Substitutions in a minibinder directed at a DUF934 domain-containing protein

The starting design was a helical minibinder of 64 residues, modelled with its second and fourth helices against a DUF934 domain-containing protein from Paracoccaceae. All structures and outcomes described here were computed, and no affinity was measured.

Target sequence: MTQLITRDGFVAETWPATGHIFDFDAYWLGHDLPEEEPLGVRLDVAQDAADIVPWFERLSLVVIPFASSADGRGFSLARQLRQLGYKGRIRAEGHVLVDQFRAALRVGIDEVEISDDQAARNPEEQWLAVSLSQSYQQRLFAAE

Starting design: SDADADLSDEEIAALSLNEFTRRMWRLIKRGDRRGIAQAVRIALASPDPFKRRFGRRVAEKLLQ

A model of the two together, with the target as the first chain:
């Protein structure tokens, strides 16, 4: 099982069980993509974000798998999707560390999906603590 | 259906990017090789770089 995390903490999955998340690399092999929504796509971290632009108005969810926390290409992909105008949800799936959570939010990732084992090691308050803006803390102290 | 009716080159070229990709999906799903070739030709000539990129991808995968 897995745990979903946003800037508001641990949250329940809202993607419907009947929703379609297609592997974008498999699109050209299958040709059996649904036209109906909600529509999600799973991208490889090497995906050129410009290839996704034709789908932006249909996509409600983009999933970026993180096979290793040391690989920063998933963050770059999320930033590029936002720069190109994607407005829907972006999910990072897999190996994302608590210390990476603020950076993930800053590049436009809305949510992170981790294993239950990681959630036990890194409970909700740790993720909430790193999501707070340093600018917010600076504003709070400046009001003294 | 009427949404899949034959369109002129000018009508296809005027589609928004979203409408264009929806039409291409339907053409691919039903195996309409003439419709795919028409849409690719129009995409490759489009002033929209994302239509051109989409058309190149379709041509690479489906019209070799």
């Amino acid at each position: 099982m897995t745990q979903l995390i946003t800037r508001d903490g641990f949250v329940a999955e809202t993607w419907p069980a009947t929703g379609h998340i297609f592997d974008f690399d498999a699109y050209w092999l299958g040709h059996d993509l649904p036209e109906e929504e909600p529509l999600g796509v799973r991208l490889d971290v090497a995906q050129d974000a410009a290839d996704i632009v034709p789908w932006f108005e249909r996509l409600s969810l983009v999933v970026i798998p993180f096979a290793s926390s040391a690989d920063g290409r998933g963050f770059s992909l999320a930033r590029q999707l936002r720069q190109l105008g994607y407005k829907g949800r972006i999910r990072a799936e897999g190996h994302v560390l608590v210390d990476q959570f603020r950076a993930a939010l800053r590049v436009g990732i809305d949510e992170v999906e981790i294993s239950d084992d990681q959630a036990a090691r890194n409970p909700e308050e740790q993720w909430l603590a790193v999501s707070l803006s340093q600018s917010y803390q600076q504003r709070l102290f400046a009001a003294e | 259906s009427d949404a899949d009716a034959d369109l002129s080159d000018e009508e296809i070229a005027a589609l928004s990017l979203n409408e264009f990709t929806r039409r291409m999906w339907r053409l691919i799903k039903r195996g309409d090789r003439r419709g795919i070739a028409q849409a690719v030709r129009i995409a490759l000539a489009s002033p929209d770089p994302f239509k051109r990129r989409f058309g190149r991808r379709v041509a690479e995968k489906l019209l070799q």

From helix 2, binder L17 and T21 rested on target P54, while W25 lay among target Y27, L33, L39, W55 and R58. From helix 4, binder F54, R57, V58 and K61 gathered around target W28, and R53 formed salt bridges with target D48 and D51. Each mutant was compared with the working design, meaning the best obtained up to that point.

1. The first mutant carried W25D, R26N, K29S and K61W. The predicted effect was a large loss of binding, with no reliable pose. Binder W25 had filled a largely hydrophobic site and K61 had lain against target W28, whereas R26 and K29 only grazed the target. A short aspartate may have suited the site poorly, but no substitution could be blamed individually.

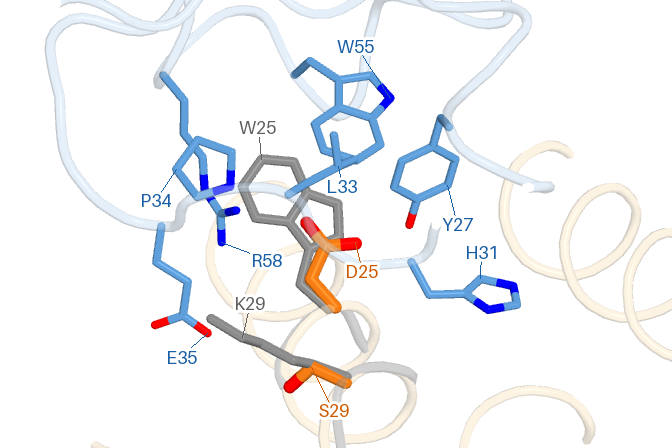
W25D and K29S on the earlier pose near target Y27, L33 and W55, with old side chains gray, new ones orange and target residues blue. Here and below, any dashes link polar atoms that lie close in one sampled model; the text counts only contacts that most of the models share.

2. By the model's reckoning, the L17E, I28A, R57D and L62F mutant was a far weaker binder than the working design, and could not be placed with confidence. L17E put a charge where leucine had covered target V53 and P54. R57D replaced the salt-bridge partner of target D51 with a like charge. Either seemed a likelier cause than the changes at binder I28 and L62, which had little or no contact.

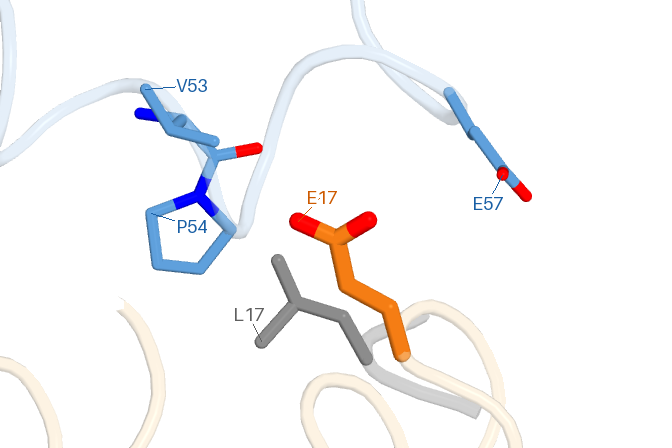
L17E on the earlier pose, beside target V53, P54 and E57.

3. With E11Q, N18D and K61R engineered into the binder, the target was predicted to find it a tighter partner, and this mutant became the working design. Binder position 11 made no lasting contact, and R61 lay against target W28 as the lysine had. D18 still touched target E57 but lost the asparagine's hydrogen bond. Arginine can stack well on an indole ring, yet the contacts did not explain the gain.

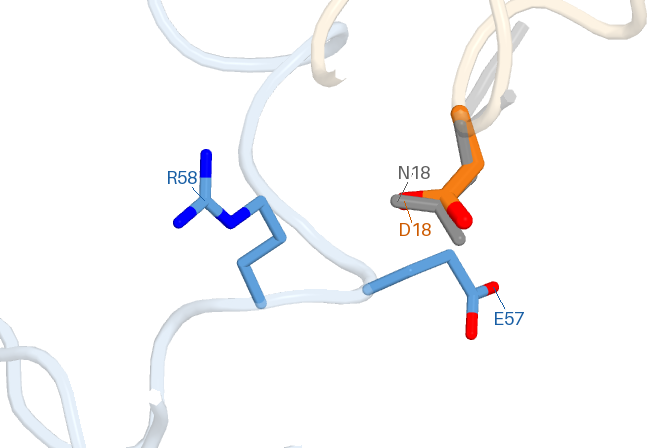
N18D beside target E57 and R58.

4. The L17E, D18Y and R53M mutant was built from the working design. Toward the target, it was predicted to be much the weaker binder, and no dependable pose emerged. Methionine could not reproduce the salt bridges from binder R53 to target D48 and D51. Glutamate again replaced the hydrophobic L17, and tyrosine added bulk beside target E57, leaving several possible causes.

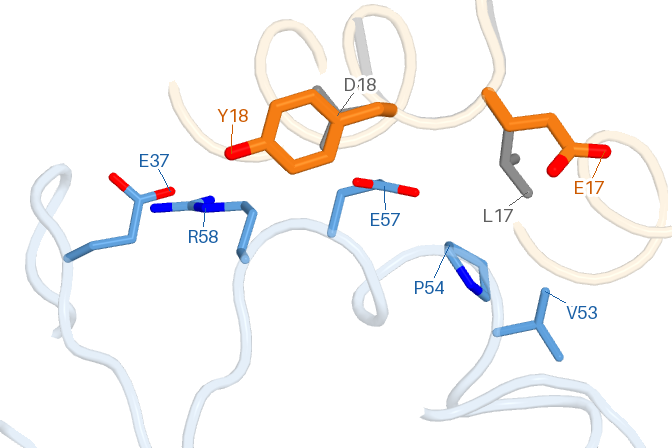
D18Y and L17E on the earlier pose, near target V53, P54 and E57.

5. Next came L17R, D18I and R22F. The prediction was sharply reduced binding, without a credible pose. Binder L17 had covered target V53 and P54, D18 had touched target E57, and R22 had lain along target R58. Phenylalanine removed the like-charge pairing with R58, but any benefit was outweighed, perhaps by placing arginine on the nonpolar patch.

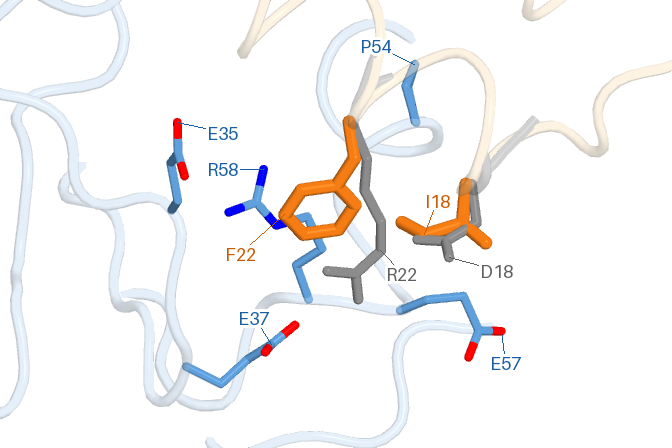
R22F and D18I on the earlier pose, near target E57 and R58.

6. As modelled, the L17V, K29R, F50W and R61V mutant bound far more weakly than the working design and lacked a trustworthy pose. Binder L17 and F50 had both met target V53, R61 had met target W28, and K29 had been peripheral. The substitutions at 17 and 50 stayed hydrophobic, so size and shape may have mattered there, although neither was tested separately.

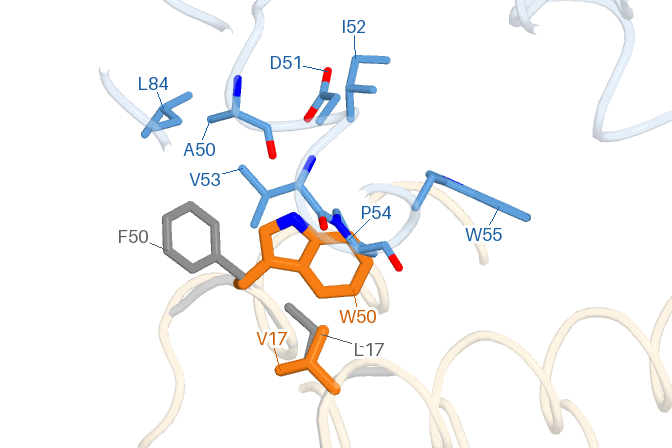
F50W and L17V on the earlier pose, near target V53, P54 and L84.

7. Given F54L alone, the binder was expected to be a far looser partner for the target, and its placement became uncertain. Binder F54 had nestled against target W28, P54 and W55. Leucine kept the hydrophobic character but lost the flat ring, suggesting that this cluster of target rings needed a closely matched shape.

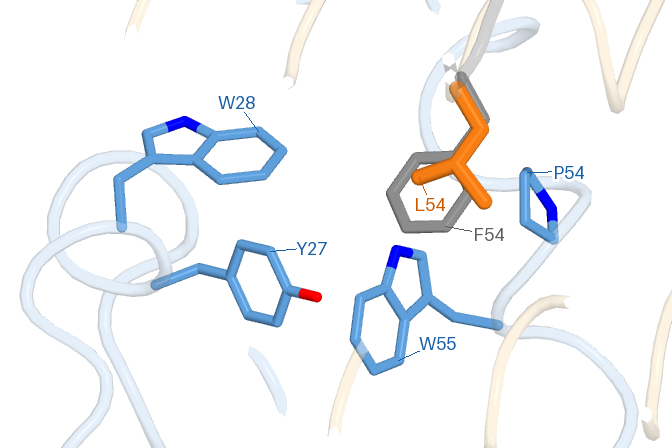
F54L on the earlier pose, among target Y27, W28, P54 and W55.

8. The W25E mutant was derived from the working design. It was predicted to be the stronger binder and was carried forward. Tryptophan had packed against target Y27, L33 and W55, whereas glutamate formed a hydrogen bond with target W55 and a salt bridge with target R58. The site apparently rewarded an acid that could reach these polar groups. The shorter aspartate of mutant 1 may have fallen short, though its accompanying substitutions obscured the comparison.

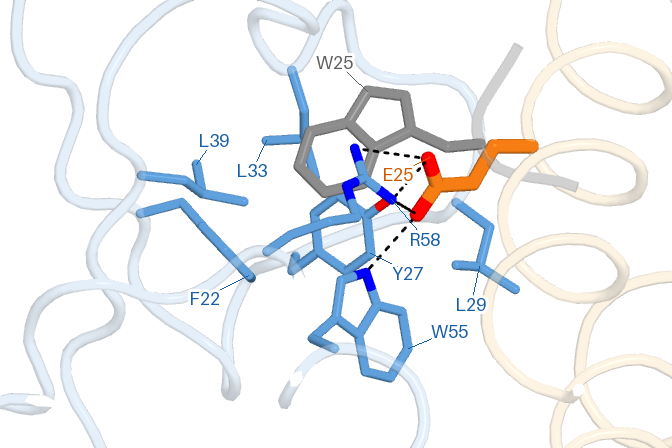
W25E among target Y27, L33, W55 and R58.

9. A3L, A37E, R56Q and R57K were then combined. The predicted effect was enhanced binding, and the mutant became the working design. Binder positions 3, 37 and 56 had no persistent target contact before or after. R57 had by then only brushed target F24 and D51, but K57 packed against target W28 and D51 and formed a salt bridge with the latter, while binder R53 lost its packing against D51. The lysine was the most plausible contributor, though it was not isolated.

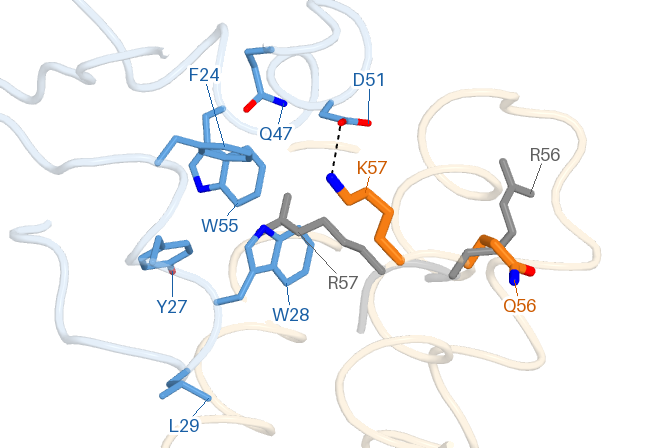
R57K and R56Q near target F24, W28 and D51.

10. In the model's estimation, the L17Q mutant was a much weaker binder than the working design, with no well-defined pose. An amide replaced the leucine that had covered target V53 and P54. This single substitution suggested that polarity was costly there even without charge, consistent with the earlier mutants bearing glutamate or arginine.

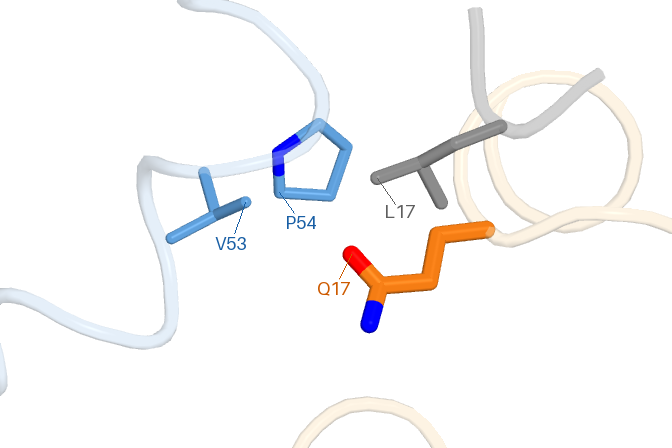
L17Q beside target V53 and P54.

11. With K57Y introduced, the target was predicted to find the binder a looser partner. Tyrosine packed against target F24 and L29, giving up the lysine's contact with target W28 and its salt bridge to target D51. Binder R53 regained packing against D51, but R61 lost its contact with W28. The new hydrophobic contacts apparently did not repay these losses.

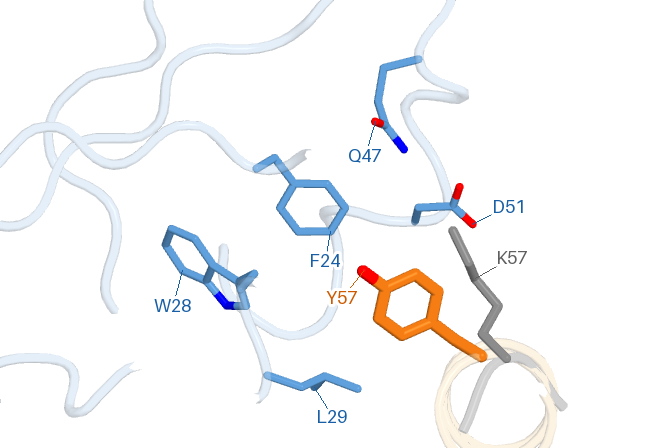
K57Y near target F24, W28, L29 and D51.

12. The E25R, R26T, K29L and K57M mutant was made from the working design. It was computed to be by far the weaker binder and had no reliable placement. Binder E25, R26, K29 and K57 had formed salt bridges with target R58, E35, D32 and D51, respectively. None of the replacements could preserve its pairing, and R25 would have faced a like charge, so lost charge complementarity was a reasonable explanation.

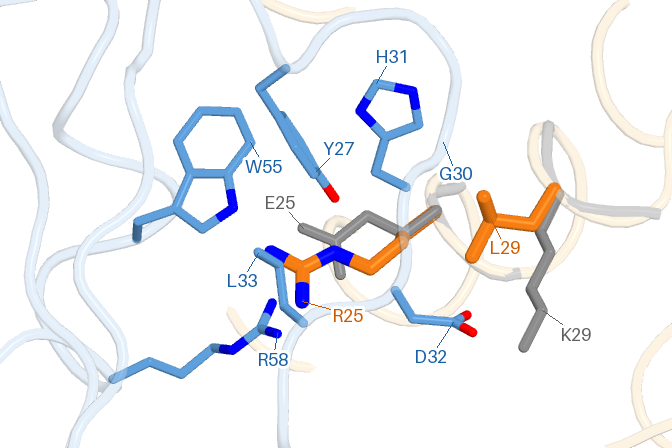
E25R and K29L on the earlier pose, near target D32, W55 and R58.

13. R22A was examined alone. The predicted result was greatly reduced binding, and the pose could not be trusted. Binder R22 had packed against target R58 despite their shared charge. Its long side chain may have been worth more than the repulsion cost, or it may have complemented the acidic surroundings, since in the starting design it had paired with target E37.

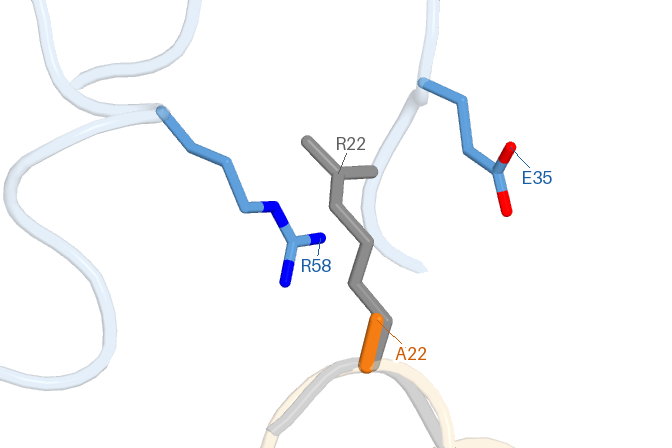
R22A on the earlier pose, near target E35 and R58.

14. According to the model, the R22Y, F54N, V58A and R61E mutant bound far less well than the working design and found no convincing pose. Binder F54, V58 and R61 had all contacted target W28, and their replacements were smaller or oppositely charged. Binder R22, which had lain along target R58, was also lost. Stripping the surface around W28 probably contributed, but the effects were inseparable.

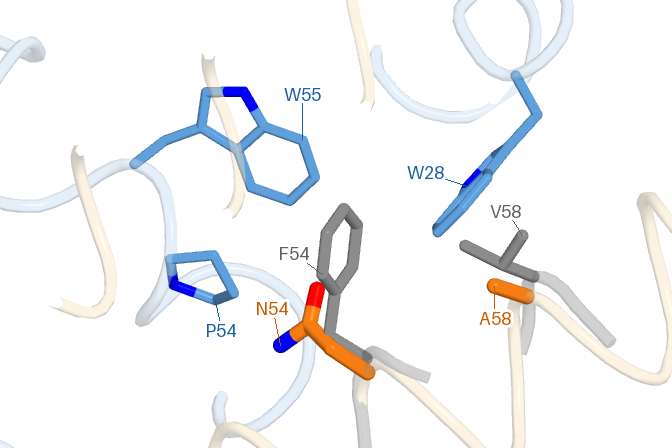
F54N and V58A on the earlier pose, near target W28, P54 and W55.

15. With E25W, F54Y and K57R in place, the binder was predicted to be a much looser partner. W25 hydrogen-bonded to the backbone of target L29 and packed against target G30, L33, L39, W55 and R58, but the glutamate's polar bonds were gone. Binder Y54 kept target W28 and P54 while losing W55, and R57 retained the salt bridge to target D51. Broader packing, including new contacts from binder F50 and L62, apparently did not compensate.

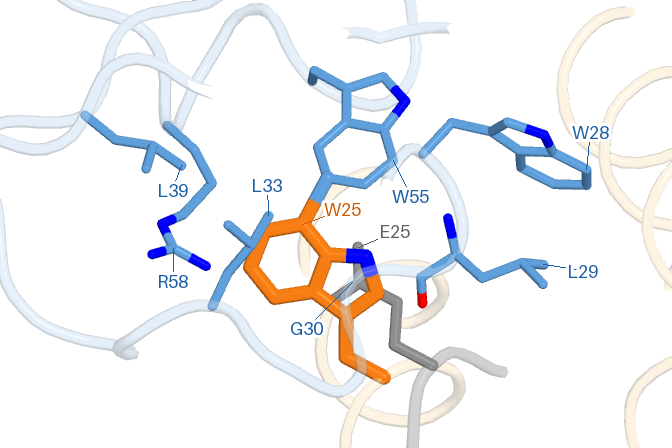
E25W among target L29, G30, L33, W55 and R58.

16. The E25W, F54W and K57F mutant was built from the working design. Toward the target, it was predicted to be far weaker, with its pose unresolved. The aromatic replacements could not sustain the salt bridges from binder E25 and K57 to target R58 and D51. Tryptophan may also have been too large for the space binder F54 had occupied beside target W28, P54 and W55.

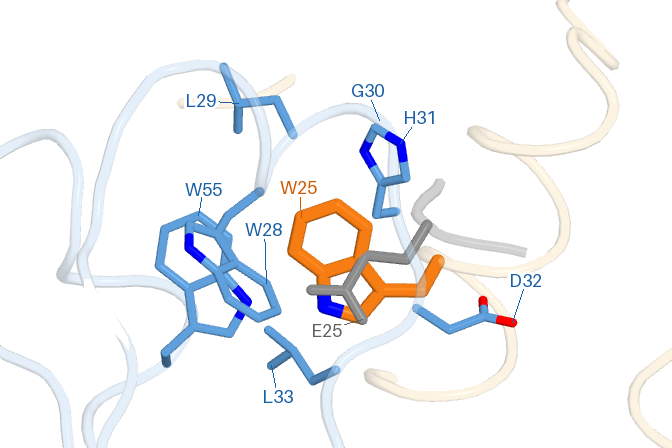
E25W on the earlier pose, near target W28, L33 and W55.

The best design overall was mutant 9, which carried A3L, E11Q, N18D, W25E, A37E, R56Q, R57K and K61R. It had a confidently modelled interface and was predicted to bind far better than the starting design.

Final design: SDLDADLSDEQIAALSLDEFTRRMERLIKRGDRRGIEQAVRIALASPDPFKRRFGQKVAERLLQ

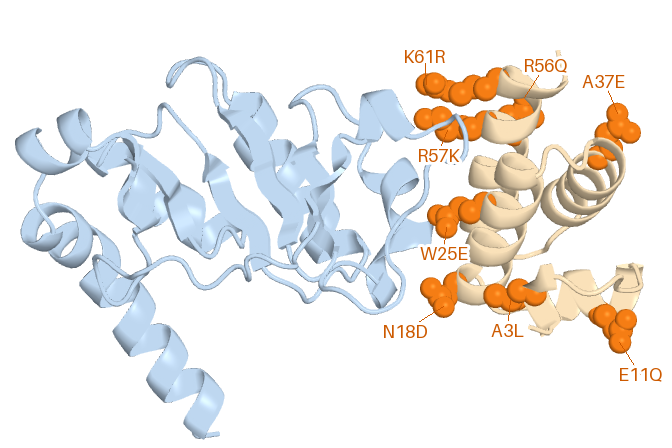
The final complex, with the target pale blue, the binder pale orange and side chains that differ from the start as orange spheres.

For this target, the predictions favored a closely fitted hydrophobic center bordered by charged side chains. Single substitutions supported binder leucine at 17 over target V53 and P54, phenylalanine at 54 against target W28, P54 and W55, and arginine at 22 beside target R58. They also favored glutamate at binder 25, bonding to target Y27, W55 and R58, and lysine at 57, pairing with target D51. Less directly supported were binder R26, K29 and R53 facing target acids, F50 on target V53, and V58 and R61 on target W28. The predictions argued against polar residues at binder 17, truncation at 22, replacing the phenylalanine at 54, and trading the salt bridges at 25 and 57 for aromatic bulk.